Shaping a nanobody against a DUF1905 protein

The target is a bacterial DUF1905 domain-containing protein: MTGILKYDFSAKVWQYPSPGGWYFVSLPENIAKEIRANLKKEEEGWGRLKATAEIGKSQWKTAIWFDTKMNTYLLPLKAEIRKKENIFNGKIVDATILL

The starting nanobody, numbered sequentially rather than by an antibody scheme: QLQLVESGGGLVQPGGSLRLSCAASGFTFRYAFMAWVRQPHGKGLEYIATIILDSGSTWYSDSVKGRFTISRDNAKNTLYLQMNSLKPEDTAMYYCARLNPADDEGGIDYKGQGTQVTVSS

The site combines the target's aromatic Tyr16, Trp22, Phe24, Trp46 and Trp65 with polar residues such as Arg48, Asp67 and Thr68. All structures and binding changes here come from a computational model, not from measurement. Each round makes replacements in the incumbent, the best nanobody so far.

Binder Ser55 touches target Lys69, while binder Pro101 sits against target Trp22, Trp65 and Pro76. Does S55I with P101L favour binding or disfavour it? It is predicted to disfavour it strongly. Ile55 and Leu101 reach target Tyr16 and Phe24 respectively, but position 101 loses its backbone hydrogen bond to Trp65. Proline's rigidity may matter, though neither replacement is tested alone.

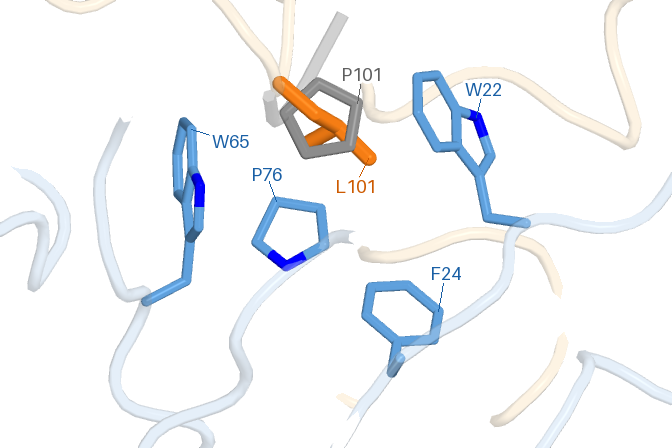
P101L, old side chain gray and new orange, with target Trp22, Phe24, Trp65 and Pro76 in blue. Each close-up shows one of several predicted models, with close polar atoms joined by dashes; the text goes by what most predictions agree on, which may be fewer bonds.

Binder Tyr31 lies along target Tyr16, Pro17 and Ser18, and binder Phe33 meets target Phe24 and Trp65. True or false: Y31K with F33W would outperform the incumbent? False, it is predicted to underperform badly. The nanobody cannot be placed reliably, so no contacts explain why.

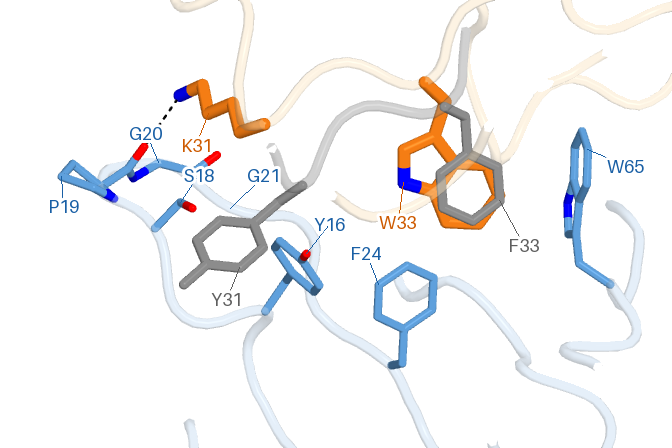
Y31K and F33W with target Tyr16, Ser18, Phe24 and Trp65.

Binder Asp54 grazes target Tyr16, and binder Ser55 touches target Lys69. Does D54G with S55T improve on the incumbent? Yes, predicted binding improves, and both are kept. Gly54 makes no lasting contact, Thr55 retains Lys69, and binder Glu105 gains a salt bridge to target Lys50. A more flexible loop may let the nanobody settle better.

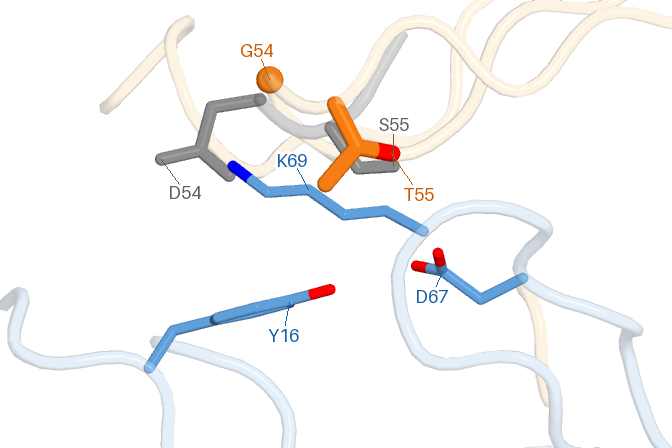
D54G and S55T with target Tyr16, Asp67 and Lys69.

Binder Tyr31 contacts target Tyr16 and Pro17, while binder Trp59 covers target Gly45, Trp46 and Gly47. Does Y31F with W59F strengthen or weaken the complex? It weakens the modelled complex. Phe31 trades Pro17 for target Ser18, and Phe59 trades Gly45 for target Phe66 and Thr68. Staying aromatic is apparently insufficient at one or both positions.

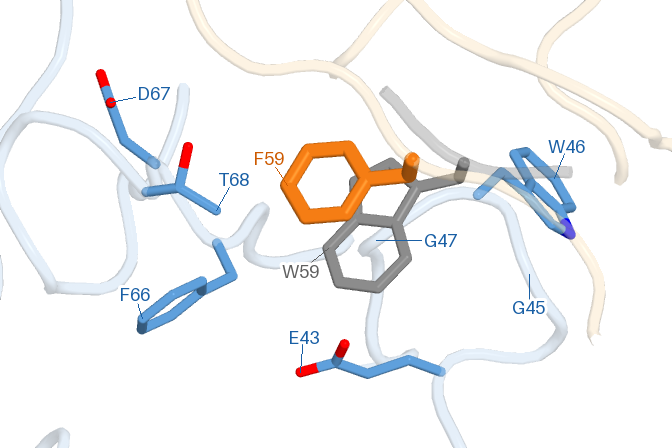
W59F with target Gly45, Trp46, Gly47, Phe66 and Thr68.

Binder Leu53 rests against target Tyr16 and Asp67. Does L53G favour binding or disfavour it? It favours predicted binding and is carried forward. Gly53 only brushes Tyr16, but binder Thr55 gains a backbone hydrogen bond to target Lys69 and contact with Met70. Removing bulk probably helps neighbours settle, although binder Ser57 loses its hydrogen bond to Asp67.

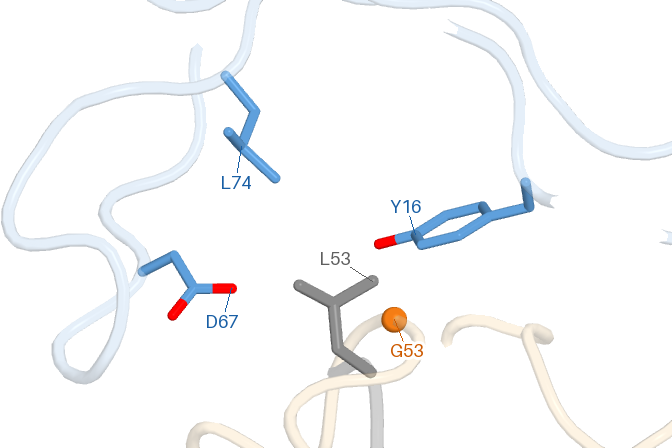
L53G with target Tyr16, Asp67 and Leu74.

Binder Gly107 scarcely reaches target Trp46. True or false: G107T would outperform the incumbent? False, the two are predicted to tie, and glycine stays. Thr107 finds no stable partner, suggesting this position contributes little.

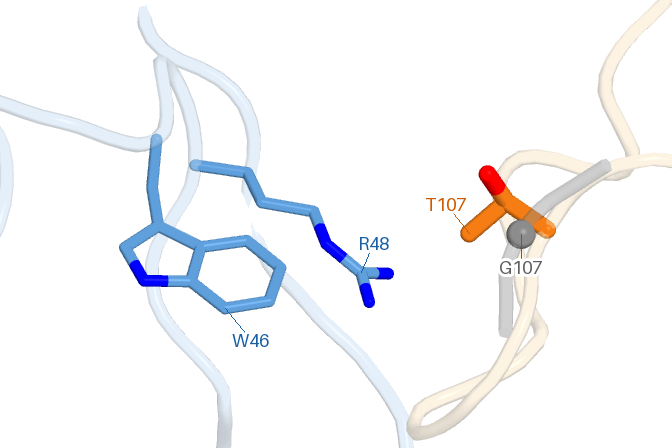
G107T with target Trp46 and Arg48.

Binder Phe33 contacts target Tyr16, Phe24 and Trp65. Binder Ala102 touches target Trp22 and Pro76, its backbone bonding to Thr62. Does F33Y with A102E improve on the incumbent? No, predicted binding declines sharply. Tyr33 adds a hydrogen bond to Tyr16, while Glu102 reaches target Lys78 but loses Pro76 and Thr62. Glutamate may be too large here, though Tyr33 could also be responsible.

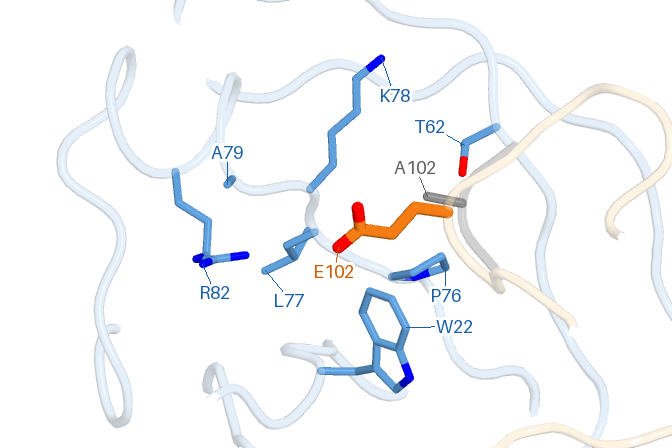
A102E with target Trp22, Thr62, Pro76 and Lys78.

Binder Leu99 touches target Trp46 and Trp65. Does L99V strengthen or weaken the complex? Neither, by prediction, so leucine remains. Val99 keeps only Trp65, suggesting a shorter hydrophobic side chain suffices.

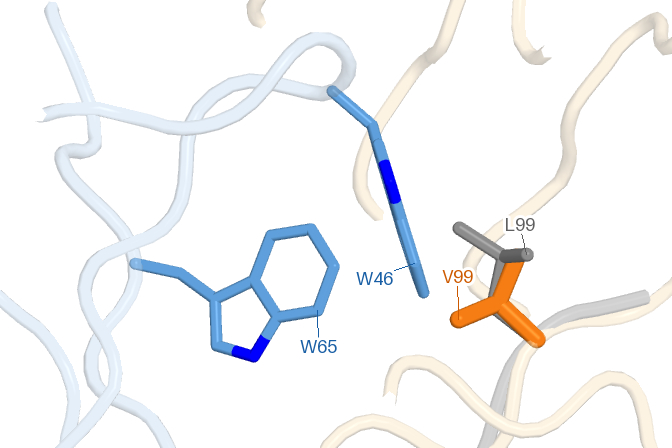
L99V with target Trp46 and Trp65.

Binder Ser57 touches target Asp67 and hydrogen-bonds to Thr68, while binder Gly106 skims target Trp46 and Arg48. Does S57M with G106D favour binding or disfavour it? It disfavours computed binding. Asp106 stays peripheral, and Met57 touches Asp67 and Thr68 without hydrogen bonding. The missing hydroxyl is a plausible cause.

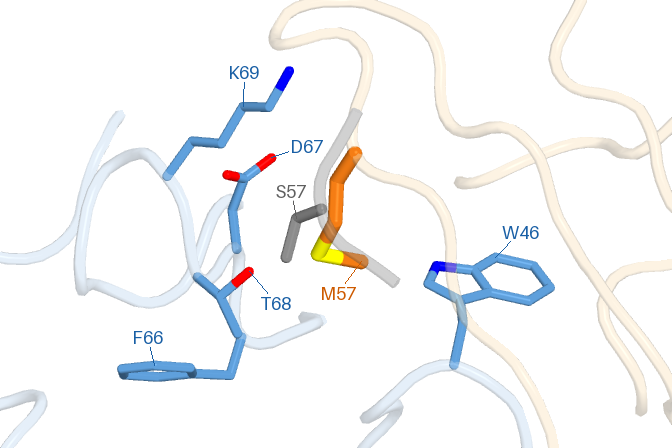
S57M with target Asp67, Thr68 and Lys69.

Binder Phe33 meets target Tyr16, Phe24 and Trp65, and binder Leu99 meets target Trp46 and Trp65. True or false: F33Y with L99Q would outperform the incumbent? False, it is expected to bind far worse. Tyr33 again bonds to Tyr16, while Gln99 loses Trp46 and hardly reaches Trp65. Added polarity may suit this aromatic patch poorly, but neither replacement is isolated.

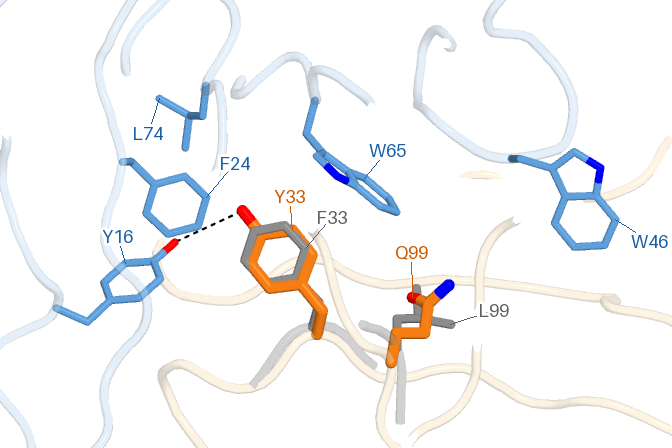
F33Y and L99Q with target Tyr16, Phe24, Trp46 and Trp65.

Binder Phe29 has no consistent target contact, and binder Trp59 spans target Gly45 to Gly47. Does F29V with W59S improve on the incumbent? Yes, modelled binding improves, and both are adopted. Val29 likewise lacks a partner, Ser59 keeps Trp46, and binder Thr50 now touches that tryptophan too. Serine may make room for it, though Val29 could help indirectly.

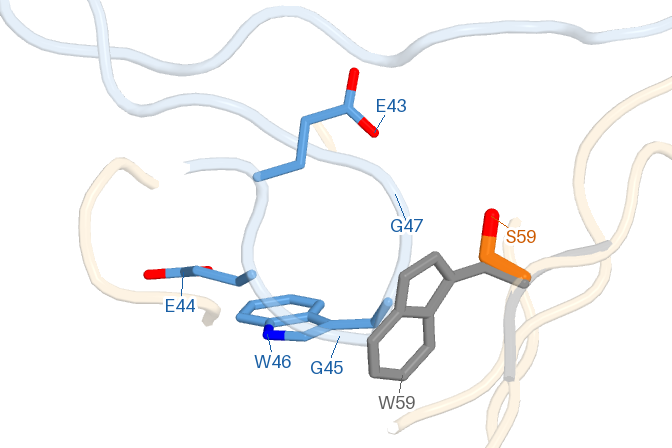
W59S with target Gly45, Trp46 and Gly47.

Binder Thr55 hydrogen-bonds to target Asp67 and contacts Lys69 and Met70, while binder Asn100 touches target Trp22. Does T55Y with N100F strengthen or weaken the complex? It is predicted to weaken it. Tyr55 loses Asp67, Phe100 still touches only Trp22, and binder Pro101 loses packing against target Trp65. Either new ring may disturb the fit.

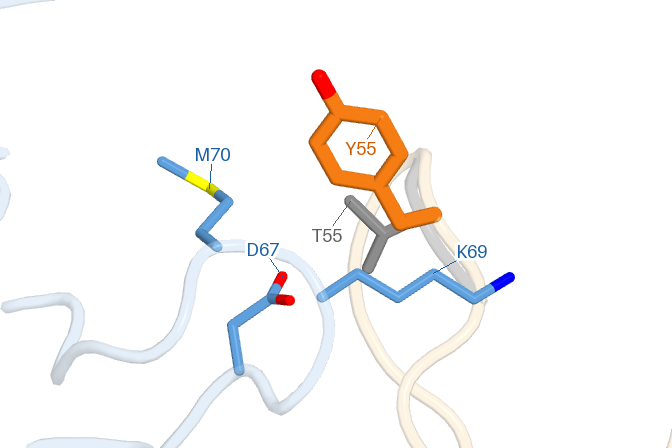
T55Y with target Asp67, Lys69 and Met70.

Binder Gly53 grazes target Tyr16, and binder Asn100 leans on target Trp22. Does G53E with N100G favour binding or disfavour it? It heavily disfavours predicted binding. No dependable arrangement emerges, so restored bulk at 53 or a looser loop at 100 are only guesses.

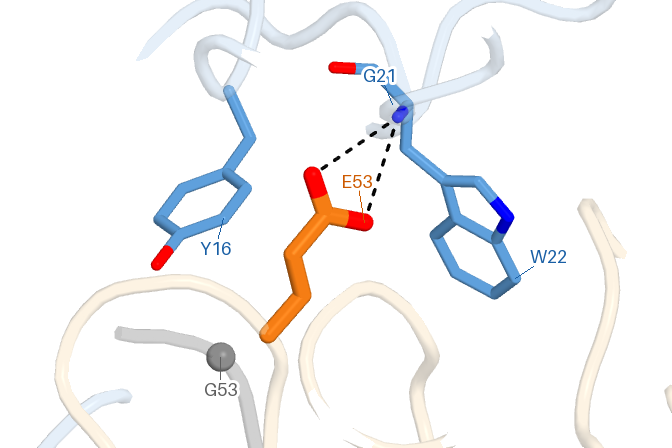
G53E with target Tyr16, Gly21 and Trp22.

Binder Tyr31 covers target Tyr16 to Ser18, and binder Gly56 brushes target Lys69. True or false: Y31V with G56V would outperform the incumbent? False, its predicted binding is much poorer. Val31 loses target Pro17, Val56 finds no partner, and binder Thr55 loses packing against target Asp67. Reduced coverage or a strained turn could be responsible.

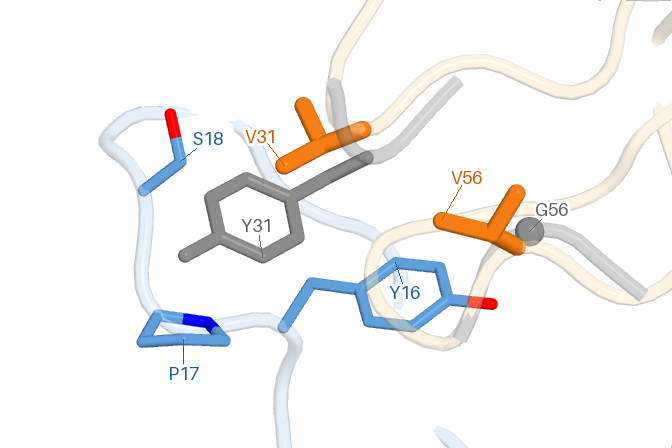
Y31V and G56V with target Tyr16, Pro17 and Ser18.

Binder Ser57 touches target Asp67 and bonds to Thr68's side chain and backbone. Does S57T improve on the incumbent? No, computed binding is on a par, and serine stays. Thr57 preserves those bonds and adds one to Asp67, perhaps offset by binder Thr55 losing target Met70 and its bond to Lys69.

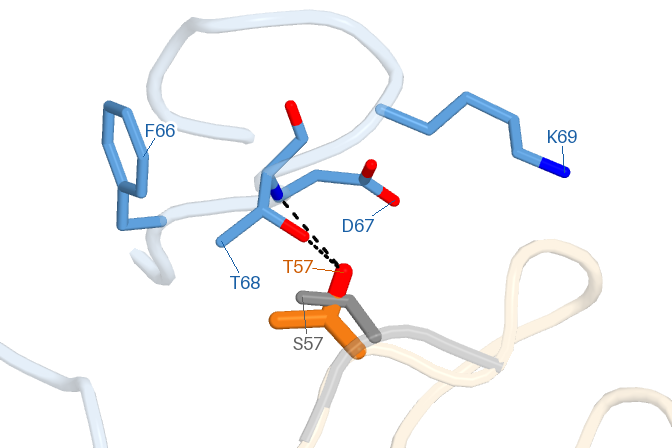
S57T with target Asp67, Thr68 and Lys69.

Binder Tyr31 lies along target Tyr16 to Ser18, and binder Glu105 pairs with target Lys50. Does Y31I with E105Q strengthen or weaken the complex? It weakens the predicted complex. Ile31 misses target Pro17, and neutral Gln105 cannot form the salt bridge. Either loss may matter.

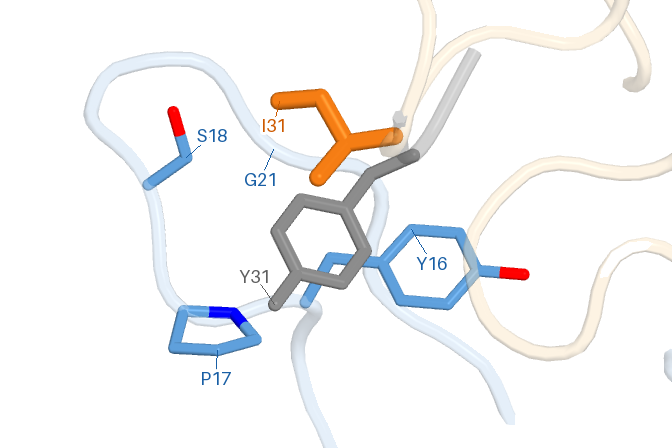
Y31I with target Tyr16, Pro17 and Ser18.

Binder Ser59 touches target Trp46. Does S59K favour binding or disfavour it? Neither, the prediction suggests, so serine remains. Lys59 keeps Trp46 and forms a salt bridge with target Glu43 but also approaches target Arg36, so attraction and repulsion may cancel.

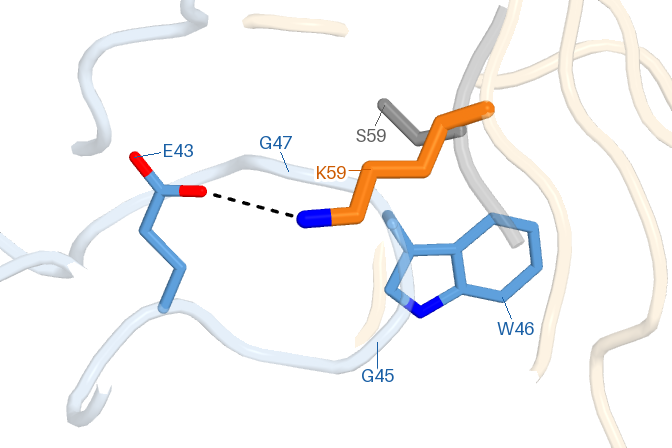
S59K with target Glu43, Trp46 and Gly47.

The best design carries F29V, L53G, D54G, S55T and W59S. Its interface is confidently modelled, and it is predicted to bind far better than the start: QLQLVESGGGLVQPGGSLRLSCAASGFTVRYAFMAWVRQPHGKGLEYIATIIGGTGSTSYSDSVKGRFTISRDNAKNTLYLQMNSLKPEDTAMYYCARLNPADDEGGIDYKGQGTQVTVSS

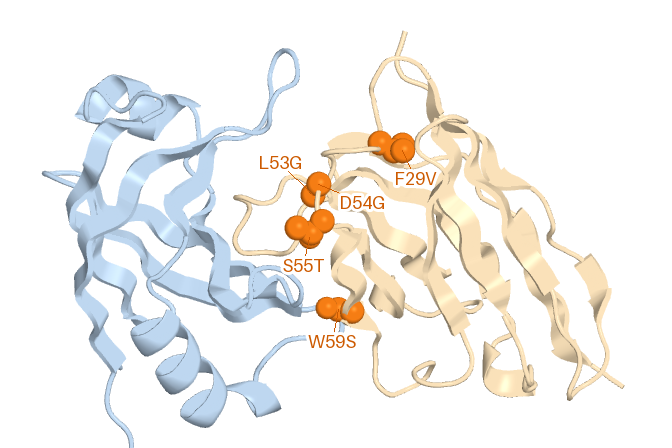
The final complex, target pale blue and binder pale orange, with changed side chains as orange spheres.

What does this target want from a binder? The predictions favour covering its aromatic surface: binder Tyr31 along target Tyr16 to Ser18, Phe33 against target Phe24 and Trp65, and leucine or valine at 99. They favour keeping the binder's loop from Asn100 to Glu105, where compact Pro101 and Ala102 meet target Trp22 and Pro76, the backbone bonds to target Trp65, Thr62 and Arg48, and glutamate pairs with target Lys50.

Elsewhere they favour small binder residues: glycines at 53 and 54, hydroxyl-bearing side chains at 55 and 57 facing target Asp67 to Met70, and serine at 59 beside target Trp46, although lysine ties there. They caution against replacing Tyr31 or Phe33, adding bulk across 53 to 57 or 100 to 102, and making 99 polar. Most of those warnings rest on paired replacements, so individual blame remains uncertain.